Nanobody substitutions against a Clostridium DUF4364 family protein

A loop tryptophan marked the nanobody's site on this Clostridium DUF4364 family protein, alongside a helical methionine and several asparagines. All structures and outcomes came from a structure prediction model, not from measurement, and real binding may differ.

Target sequence: MFEIKDNNDVDFTQRPNPIPYNYRLSYKVSQICLILKLSVARGGVSMTKIQMLASALLSDKEAERLVDLTNGFSWNYLVRYDPTVIRALKYGLFDGLIIQQDNEKYRLSDKGKEFVRKIQNDKTLMIREKEFLNTYSQKLTENVINMLMVQWRYDDVNNK

Starting nanobody: EVQLVESGGGLVQPGGSLRLSCTTSTSSLTPVFEGWYRQAPGKQRELVASILDGRWPAYADSMKGRFTISRDNARNTVFLEMNNLTTEDTAVYYCNARLQTSSGRVPQYWGQGTQVTVSS

Predicted starting complex, target first:
Amino acid sequence: MFEIKDNNDVDFTQRPNPIPYNYRLSYKVSQICLILKLSVARGGVSMTKIQMLASALLSDKEAERLVDLTNGFSWNYLVRYDPTVIRALKYGLFDGLIIQQDNEKYRLSDKGKEFVRKIQNDKTLMIREKEFLNTYSQKLTENVINMLMVQWRYDDVNNK
Amino acid sequence: EVQLVESGGGLVQPGGSLRLSCTTSTSSLTPVFEGWYRQAPGKQRELVASILDGRWPAYADSMKGRFTISRDNARNTVFLEMNNLTTEDTAVYYCNARLQTSSGRVPQYWGQGTQVTVSS
């Protein structure tokens, strides 16, 4: 994304991370933690659920695909296995925000719950994400996801 | 064997009302999706209303405000209350359900259909 031209600037300061990369990872981690908070499910939240909700948050078009699925207007839904979500999950695990359970599902740690509480209390942060997830994280139950897994033919085999 | 039994169809005048019901013949199966579809002559079958996971009703845009879907959990019955009917609502109405078994499979079931005719 960023191209830094050295020909017009004597500043040789190396930035530790490119601004677009830092923004994307920090935003993704926050998004995943919000998903985990609002998807309260007995036994944790599956990778599939995280991927579906994260995909829906990418754009209005992706959100509409999930809405149509949950309302029954379309059953042609492809679960995309986004590496950026996986990378953010690994960071969240390393930073102690996220715990992976013995059943391989994910939940927030106490540190993660505190982190999300700050996001939820700030009325200016992630407004569209909060609004969407408050409704649709509850609709995308384990039973609904299982129904979809029985019908899907377009999964990426490398990720289950 | 799981069967969906529909009732409540018939002939009604424009502006009238009908209540369709769909009873699952038995069981401990968990509803994941329940819906009412309709098919008018020469048209494709279309979803009218649905209940996701027994909790979340949804409606086709053209049905909003006139149709109401609901469940009676004790009787395993899904209702479609249709009000202010017009001749364009004339169709065969089908009950559909996707019910999770104890093995985790989610087979799909259809009723036989019930005719709704709106005519003067």

Numbering is sequential along each chain, rather than by an antibody scheme. Initially, binder Phe33 and Arg98 met target Trp75, binder Val32, Arg98 and Val106 met target Met147, and CDR2 lay against target Thr70, Asn71 and the stretch from Gln138 to Val144. All substitutions were in the binder, and each mutant was compared with the baseline, the best design up to that point.

(1) Val32→Ile + Arg98→Leu made binding far less likely, by the model. In CDR1, Ile32 kept valine's contacts with target Asn143, Val144 and Met147. In CDR3, Leu98 still met target Trp75 and Met147 but could not replace arginine's hydrogen bond to Gln151. Binder Gln100 and Gly104 also lost their bonds to target Asn146, suggesting a loosened loop.

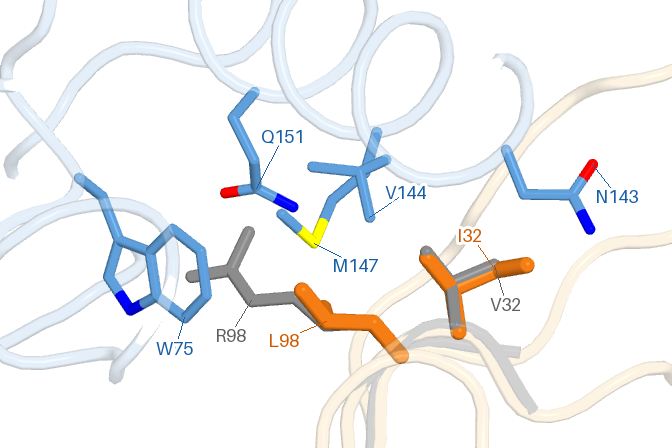
Arg98→Leu and Val32→Ile near target Trp75, Met147 and Gln151, with the old binder laid onto the new pose, old side chains gray, new ones orange and target residues blue. These views use one predicted model apiece and draw its polar contacts as dashes; the text counts only contacts that most of the models share.

(2) With Ser50→Asp + Leu52→Gly + Tyr59→Lys, all in CDR2, the model found binding much less likely and could not place the nanobody reliably. Ser50 had hydrogen-bonded to the backbone of target Asn71, Leu52 had rested against Thr70, Lys139 and Val144, and Tyr59 had only grazed Phe73. Glycine presumably left leucine's space empty.

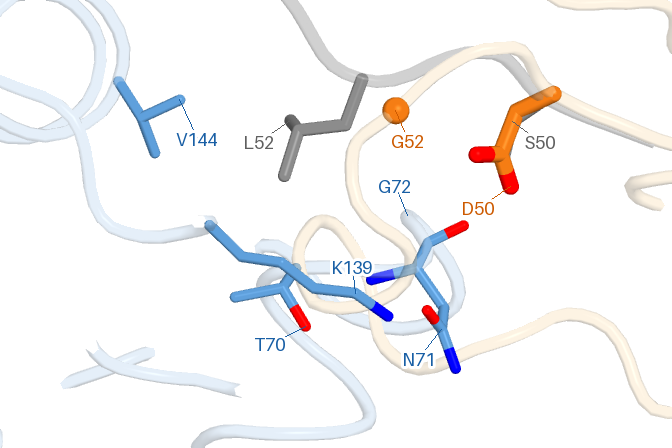
Leu52→Gly and Ser50→Asp overlaid on the baseline pose, near target Thr70, Asn71 and Val144.

(3) Phe33→Leu + Gly104→Phe sharply lowered the modelled likelihood of binding. Leu33, in CDR1, still reached target Gly72 and Trp75. In CDR3, Phe104 gave up glycine's backbone bond to target Asn146 and merely brushed Val150 and Tyr154. Binder framework contacts with target Gly72 and Phe73 also lapsed.

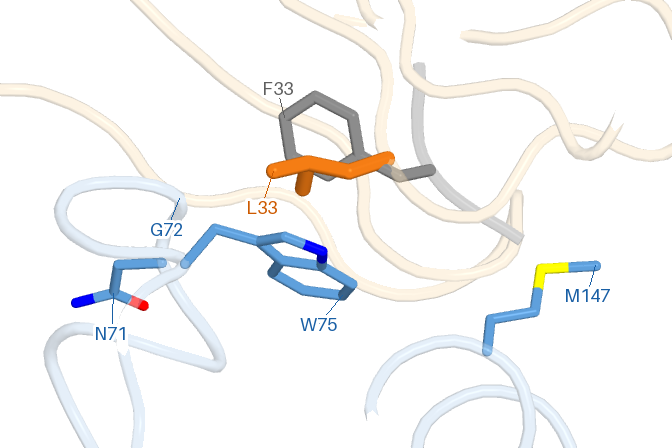
Phe33→Leu beside target Gly72 and Trp75.

(4) The Leu52→Pro + Asp53→Lys + Tyr59→Arg mutant was far less likely to bind, by the model, and its position was uncertain. Asp53 had hydrogen-bonded to target Thr141. Lysine may have broken that bond and repelled target Lys139, while proline may have distorted CDR2.

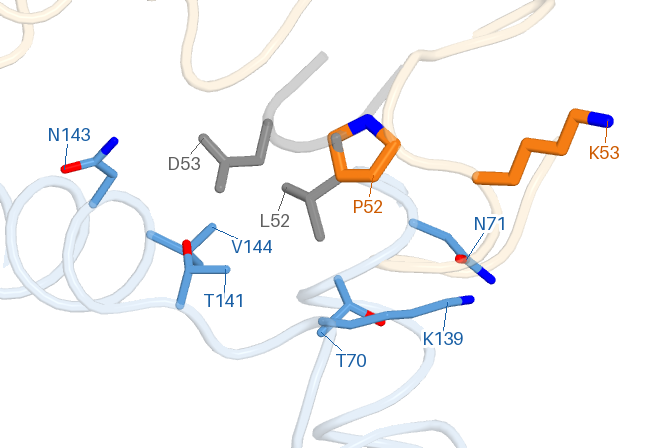
Leu52→Pro and Asp53→Lys overlaid on the baseline pose, near target Lys139 and Thr141.

(5) Phe33→Ile + Ala58→Tyr left predicted binding much less likely, with no dependable arrangement of the complex. Isoleucine removed the ring that had met target Gly72 and Trp75, and tyrosine may have been too bulky where CDR2's Ala58 lay against target Asn71.

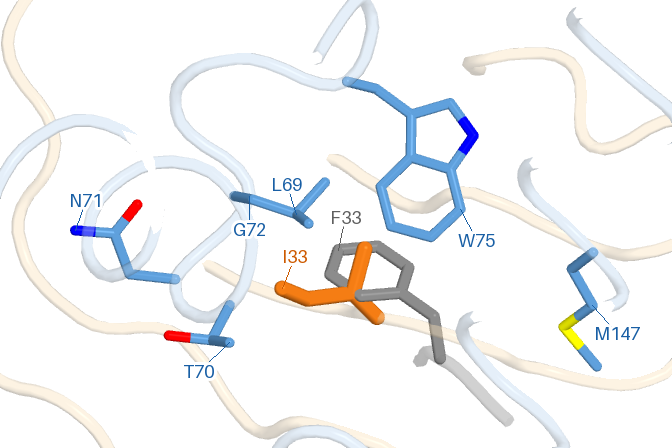
Phe33→Ile with target Asn71, Gly72 and Trp75.

(6) For Trp56→Gln + Val106→Tyr, the modelled chance of binding fell steeply. In CDR2, Gln56 traded tryptophan's broad contact for hydrogen bonds to the backbone of target Gln138 and Lys139. Tyr106 reached beyond target Met147 to Asn146 and Val150, but its CDR3 neighbours lost their bonds to Asn146 and their contact with Trp75. The larger ring may have displaced them.

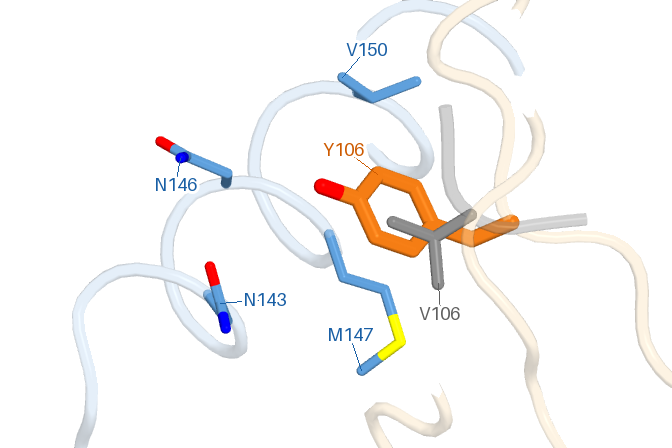
Val106→Tyr near target Asn146, Met147 and Val150.

(7) Leu52→Glu + Ala58→Gln was far less likely to bind, according to the model, which settled on no trustworthy pose. Glutamate would have put a charge against nonpolar target Val144, and glutamine may have crowded target Asn71.

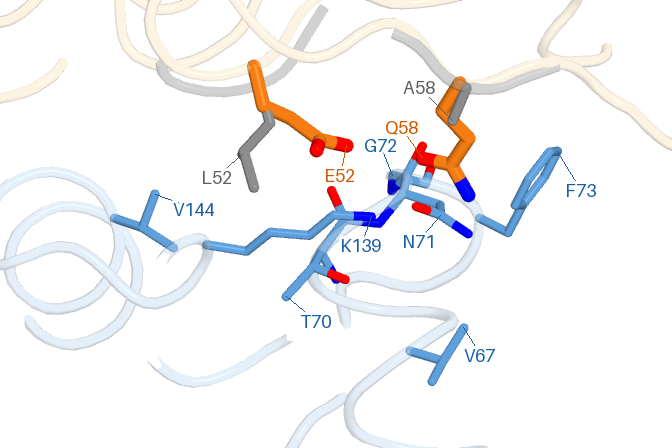
Leu52→Glu and Ala58→Gln overlaid on the baseline pose, near target Asn71, Lys139 and Val144.

(8) Phe33→Tyr + Arg98→Leu made binding less likely in the model. Tyr33 added a hydrogen bond to the backbone of target Leu69 and a contact with Met147, whereas Leu98 lost target Met147 and Gln151, keeping only Trp75. Binder framework contacts with target Gly72 and Phe73 also disappeared, as did binder Gly104's bond to Asn146, perhaps outweighing the gains.

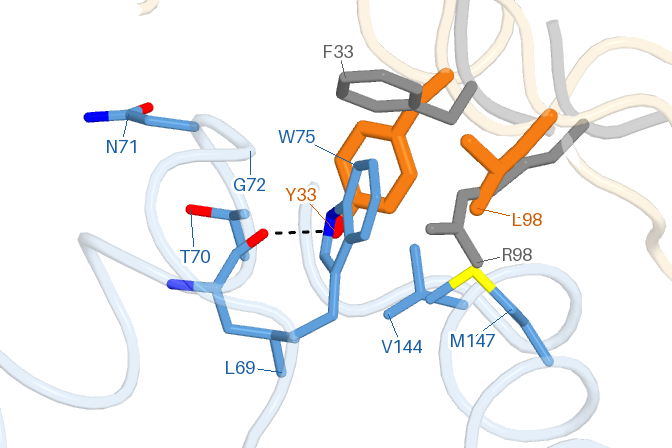
Phe33→Tyr and Arg98→Leu among target Leu69, Trp75 and Met147.

(9) After Leu52→Ser + Gln100→Glu, modelled binding was much less likely and the placement unreliable. Serine was probably too small and polar to cover target Val144. In CDR3, glutamate lacked the hydrogen-bond donor that Gln100 may have offered target Asn146.

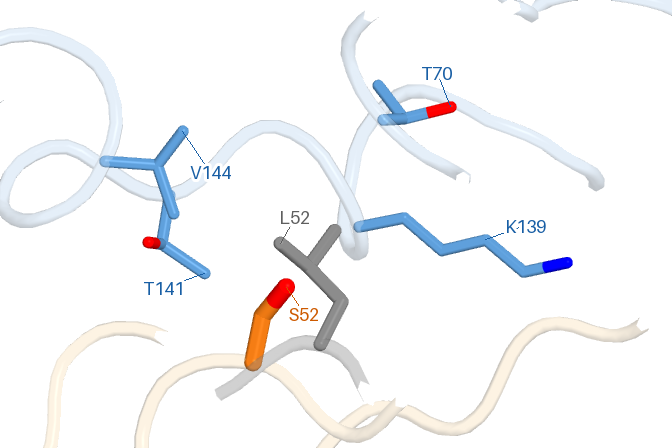
Leu52→Ser near target Thr70, Lys139 and Val144.

(10) The model rated Leu52→Tyr + Asp53→Ser + Tyr59→Phe far less likely to bind, again without a credible pose. Tyrosine may have overfilled leucine's space between target Thr70 and Val144, and serine may have fallen short of Thr141.

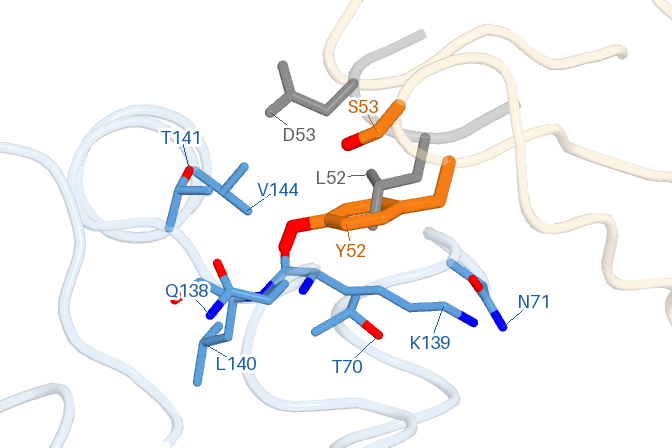
Leu52→Tyr and Asp53→Ser near target Thr70, Thr141 and Val144.

(11) Val106→Ile + Pro107→Leu, both in CDR3, left the predicted likelihood of binding essentially unchanged. Ile106 kept target Met147 and added Val150, while position 107 made no lasting contact with either side chain. Binder Gln100 lost its bond to target Asn146, and binder Asp53 fitted less closely against Thr141, possibly offsetting the gain. The starting design remained the baseline.

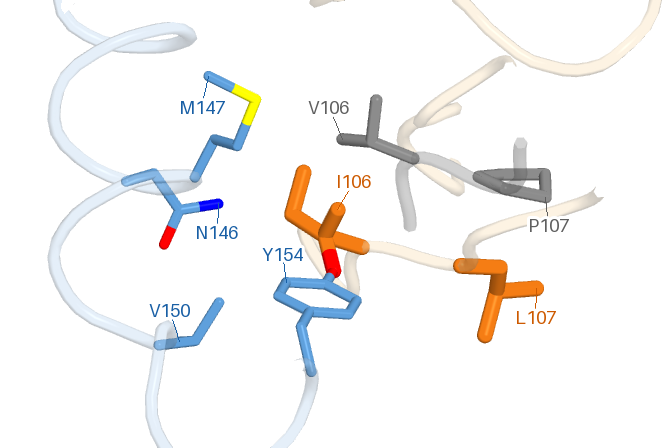
Val106→Ile and Pro107→Leu near target Met147 and Val150.

(12) Asp53→Glu + Arg98→Ile made binding more likely, by the model. The longer Glu53 kept the bond to target Thr141 and also reached Val144. Ile98 retained only target Met147, but binder Gln100 gained a bond to target Asn143, and binder Val106 met Val150. Arginine's bond to Gln151 thus appeared dispensable, although neither substitution could be credited alone. Both entered the baseline.

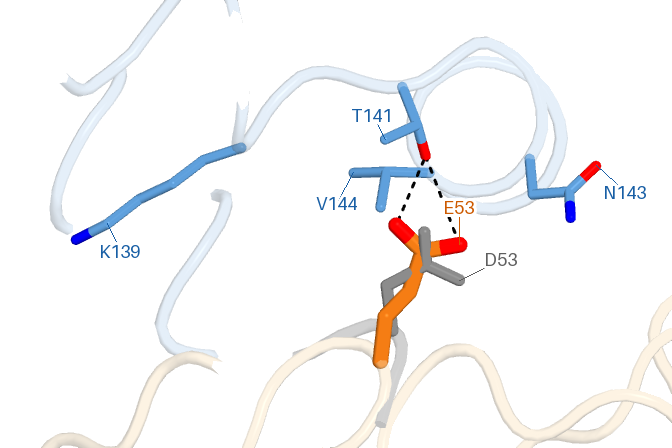
Asp53→Glu beside target Thr141 and Val144.

(13) With Val32→Ile + Phe33→Arg, the model judged binding more likely. Ile32 had the same partners as valine. Arg33 left target Trp75, hydrogen-bonded to the backbone of Leu69 and Thr70, and lay along Asn71, Gly72 and Met147. Its guanidinium group plausibly suited the carbonyls at this helix end better than leucine, isoleucine or either aromatic ring had. Both substitutions were carried forward.

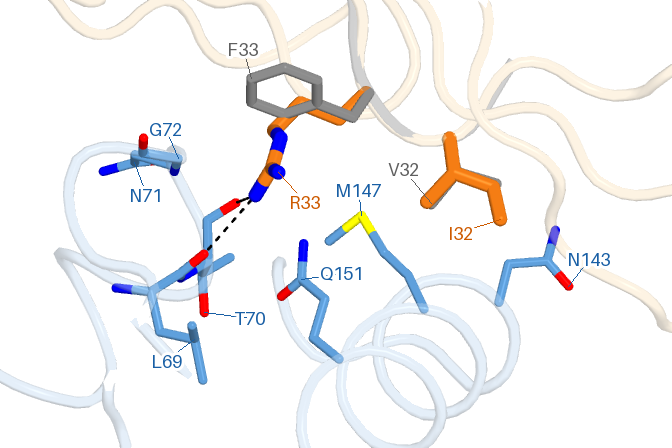
Phe33→Arg and Val32→Ile with target Leu69, Thr70, Asn143 and Met147.

(14) Leu52→Thr + Val106→Asn greatly reduced the modelled chance of binding, and the pose became doubtful. Polar groups replaced hydrocarbon against target Val144 and Met147, respectively. Every replacement of Leu52 had now given this result, suggesting a need for leucine's size and shape, though none was tested alone.

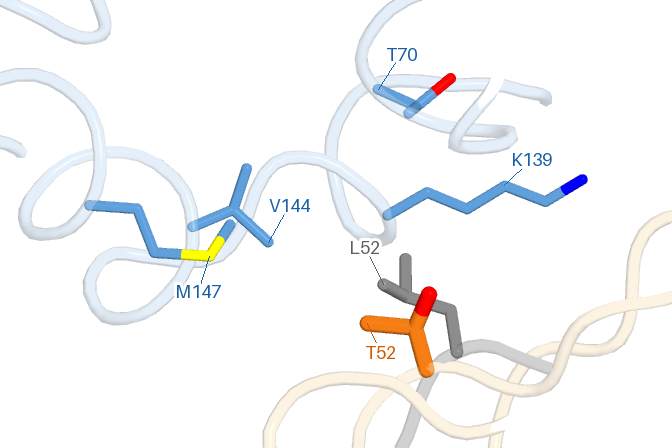
Leu52→Thr near target Thr70, Lys139 and Val144.

(15) The Arg33→Phe + Glu53→Gln mutant was less likely to bind, by the model. Phe33 kept target Gly72 and Met147 but lost the backbone bonds to Leu69 and Thr70. Gln53 preserved the bond to target Thr141 and added one to the Lys139 backbone. The contacts therefore pointed to the loss of arginine, though removing glutamate's charge may also have mattered.

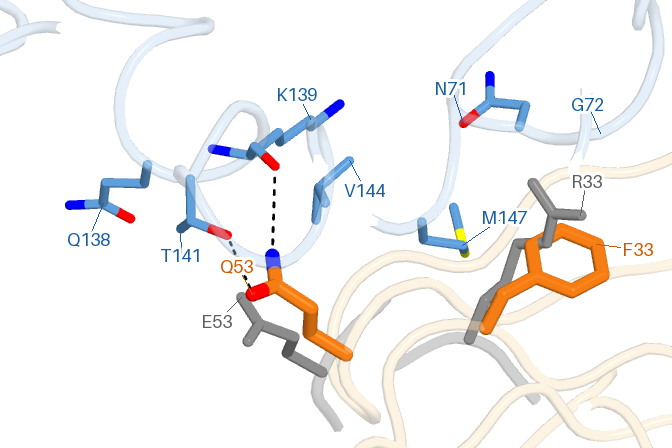
Arg33→Phe and Glu53→Gln near target Gly72, Lys139, Thr141 and Met147.

(16) Leu29→Phe + Ile32→Val + Gln108→Met raised the modelled likelihood of binding. Position 29, in CDR1, made no persistent target contact before or after, and Val32 kept isoleucine's partners. In CDR3, Gln108 had only skimmed target Trp75, whereas Met108 nestled against Trp75, Trp152, Asp156 and Val157, and binder Trp110 also reached Val157. Covering this largely nonpolar patch was the likeliest explanation, though it was not isolated. All three substitutions were kept.

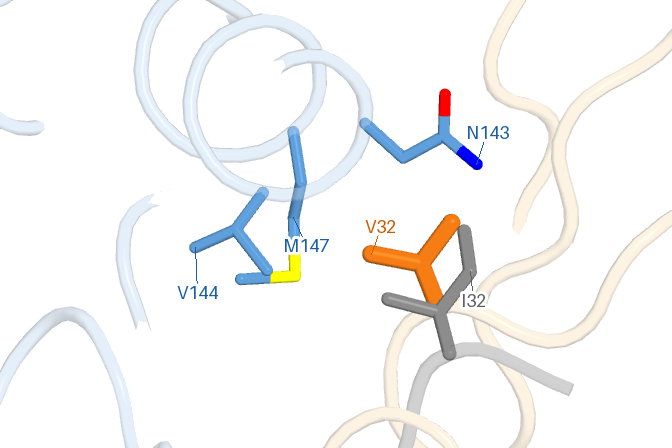
Ile32→Val beside target Asn143, Val144 and Met147.

Mutant 16 was the best design overall, differing from the start by Leu29→Phe + Phe33→Arg + Asp53→Glu + Arg98→Ile + Gln108→Met. By the model, it was far more likely to bind than the starting nanobody, and its interface was predicted with confidence.

Final nanobody: EVQLVESGGGLVQPGGSLRLSCTTSTSSFTPVREGWYRQAPGKQRELVASILEGRWPAYADSMKGRFTISRDNARNTVFLEMNNLTTEDTAVYYCNAILQTSSGRVPMYWGQGTQVTVSS

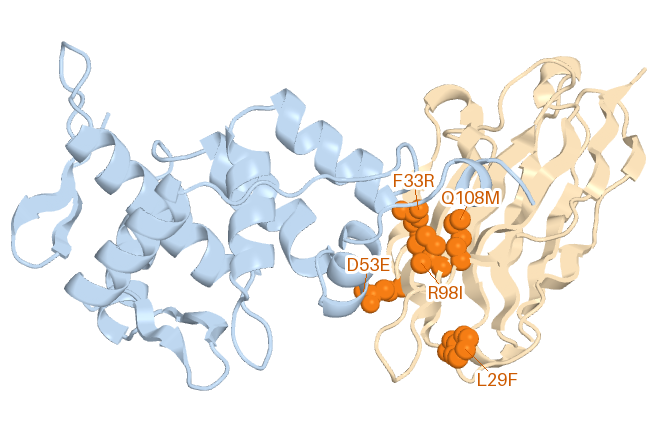
The final complex, with the target pale blue, the binder pale orange and side chains that differ from the start as orange spheres.

The predictions favored nonpolar cover for target Trp75, Met147 and Trp152, supplied by binder Ile98 and Met108, with valine or isoleucine at 32 and 106 against Met147. They favored Leu52 between target Thr70 and Val144, and a retained Trp56 beside Lys139. The preferred polar partners were binder Arg33 for the target's Leu69 and Thr70 backbone, Ser50 for the Asn71 backbone, Glu53 for Thr141, and Gln100 for Asn143 and Asn146. Judging from combined substitutions only, the changes to avoid were replacing Leu52, enlarging Ala58, placing leucine at 98, and adding aromatic bulk at 104 or 106.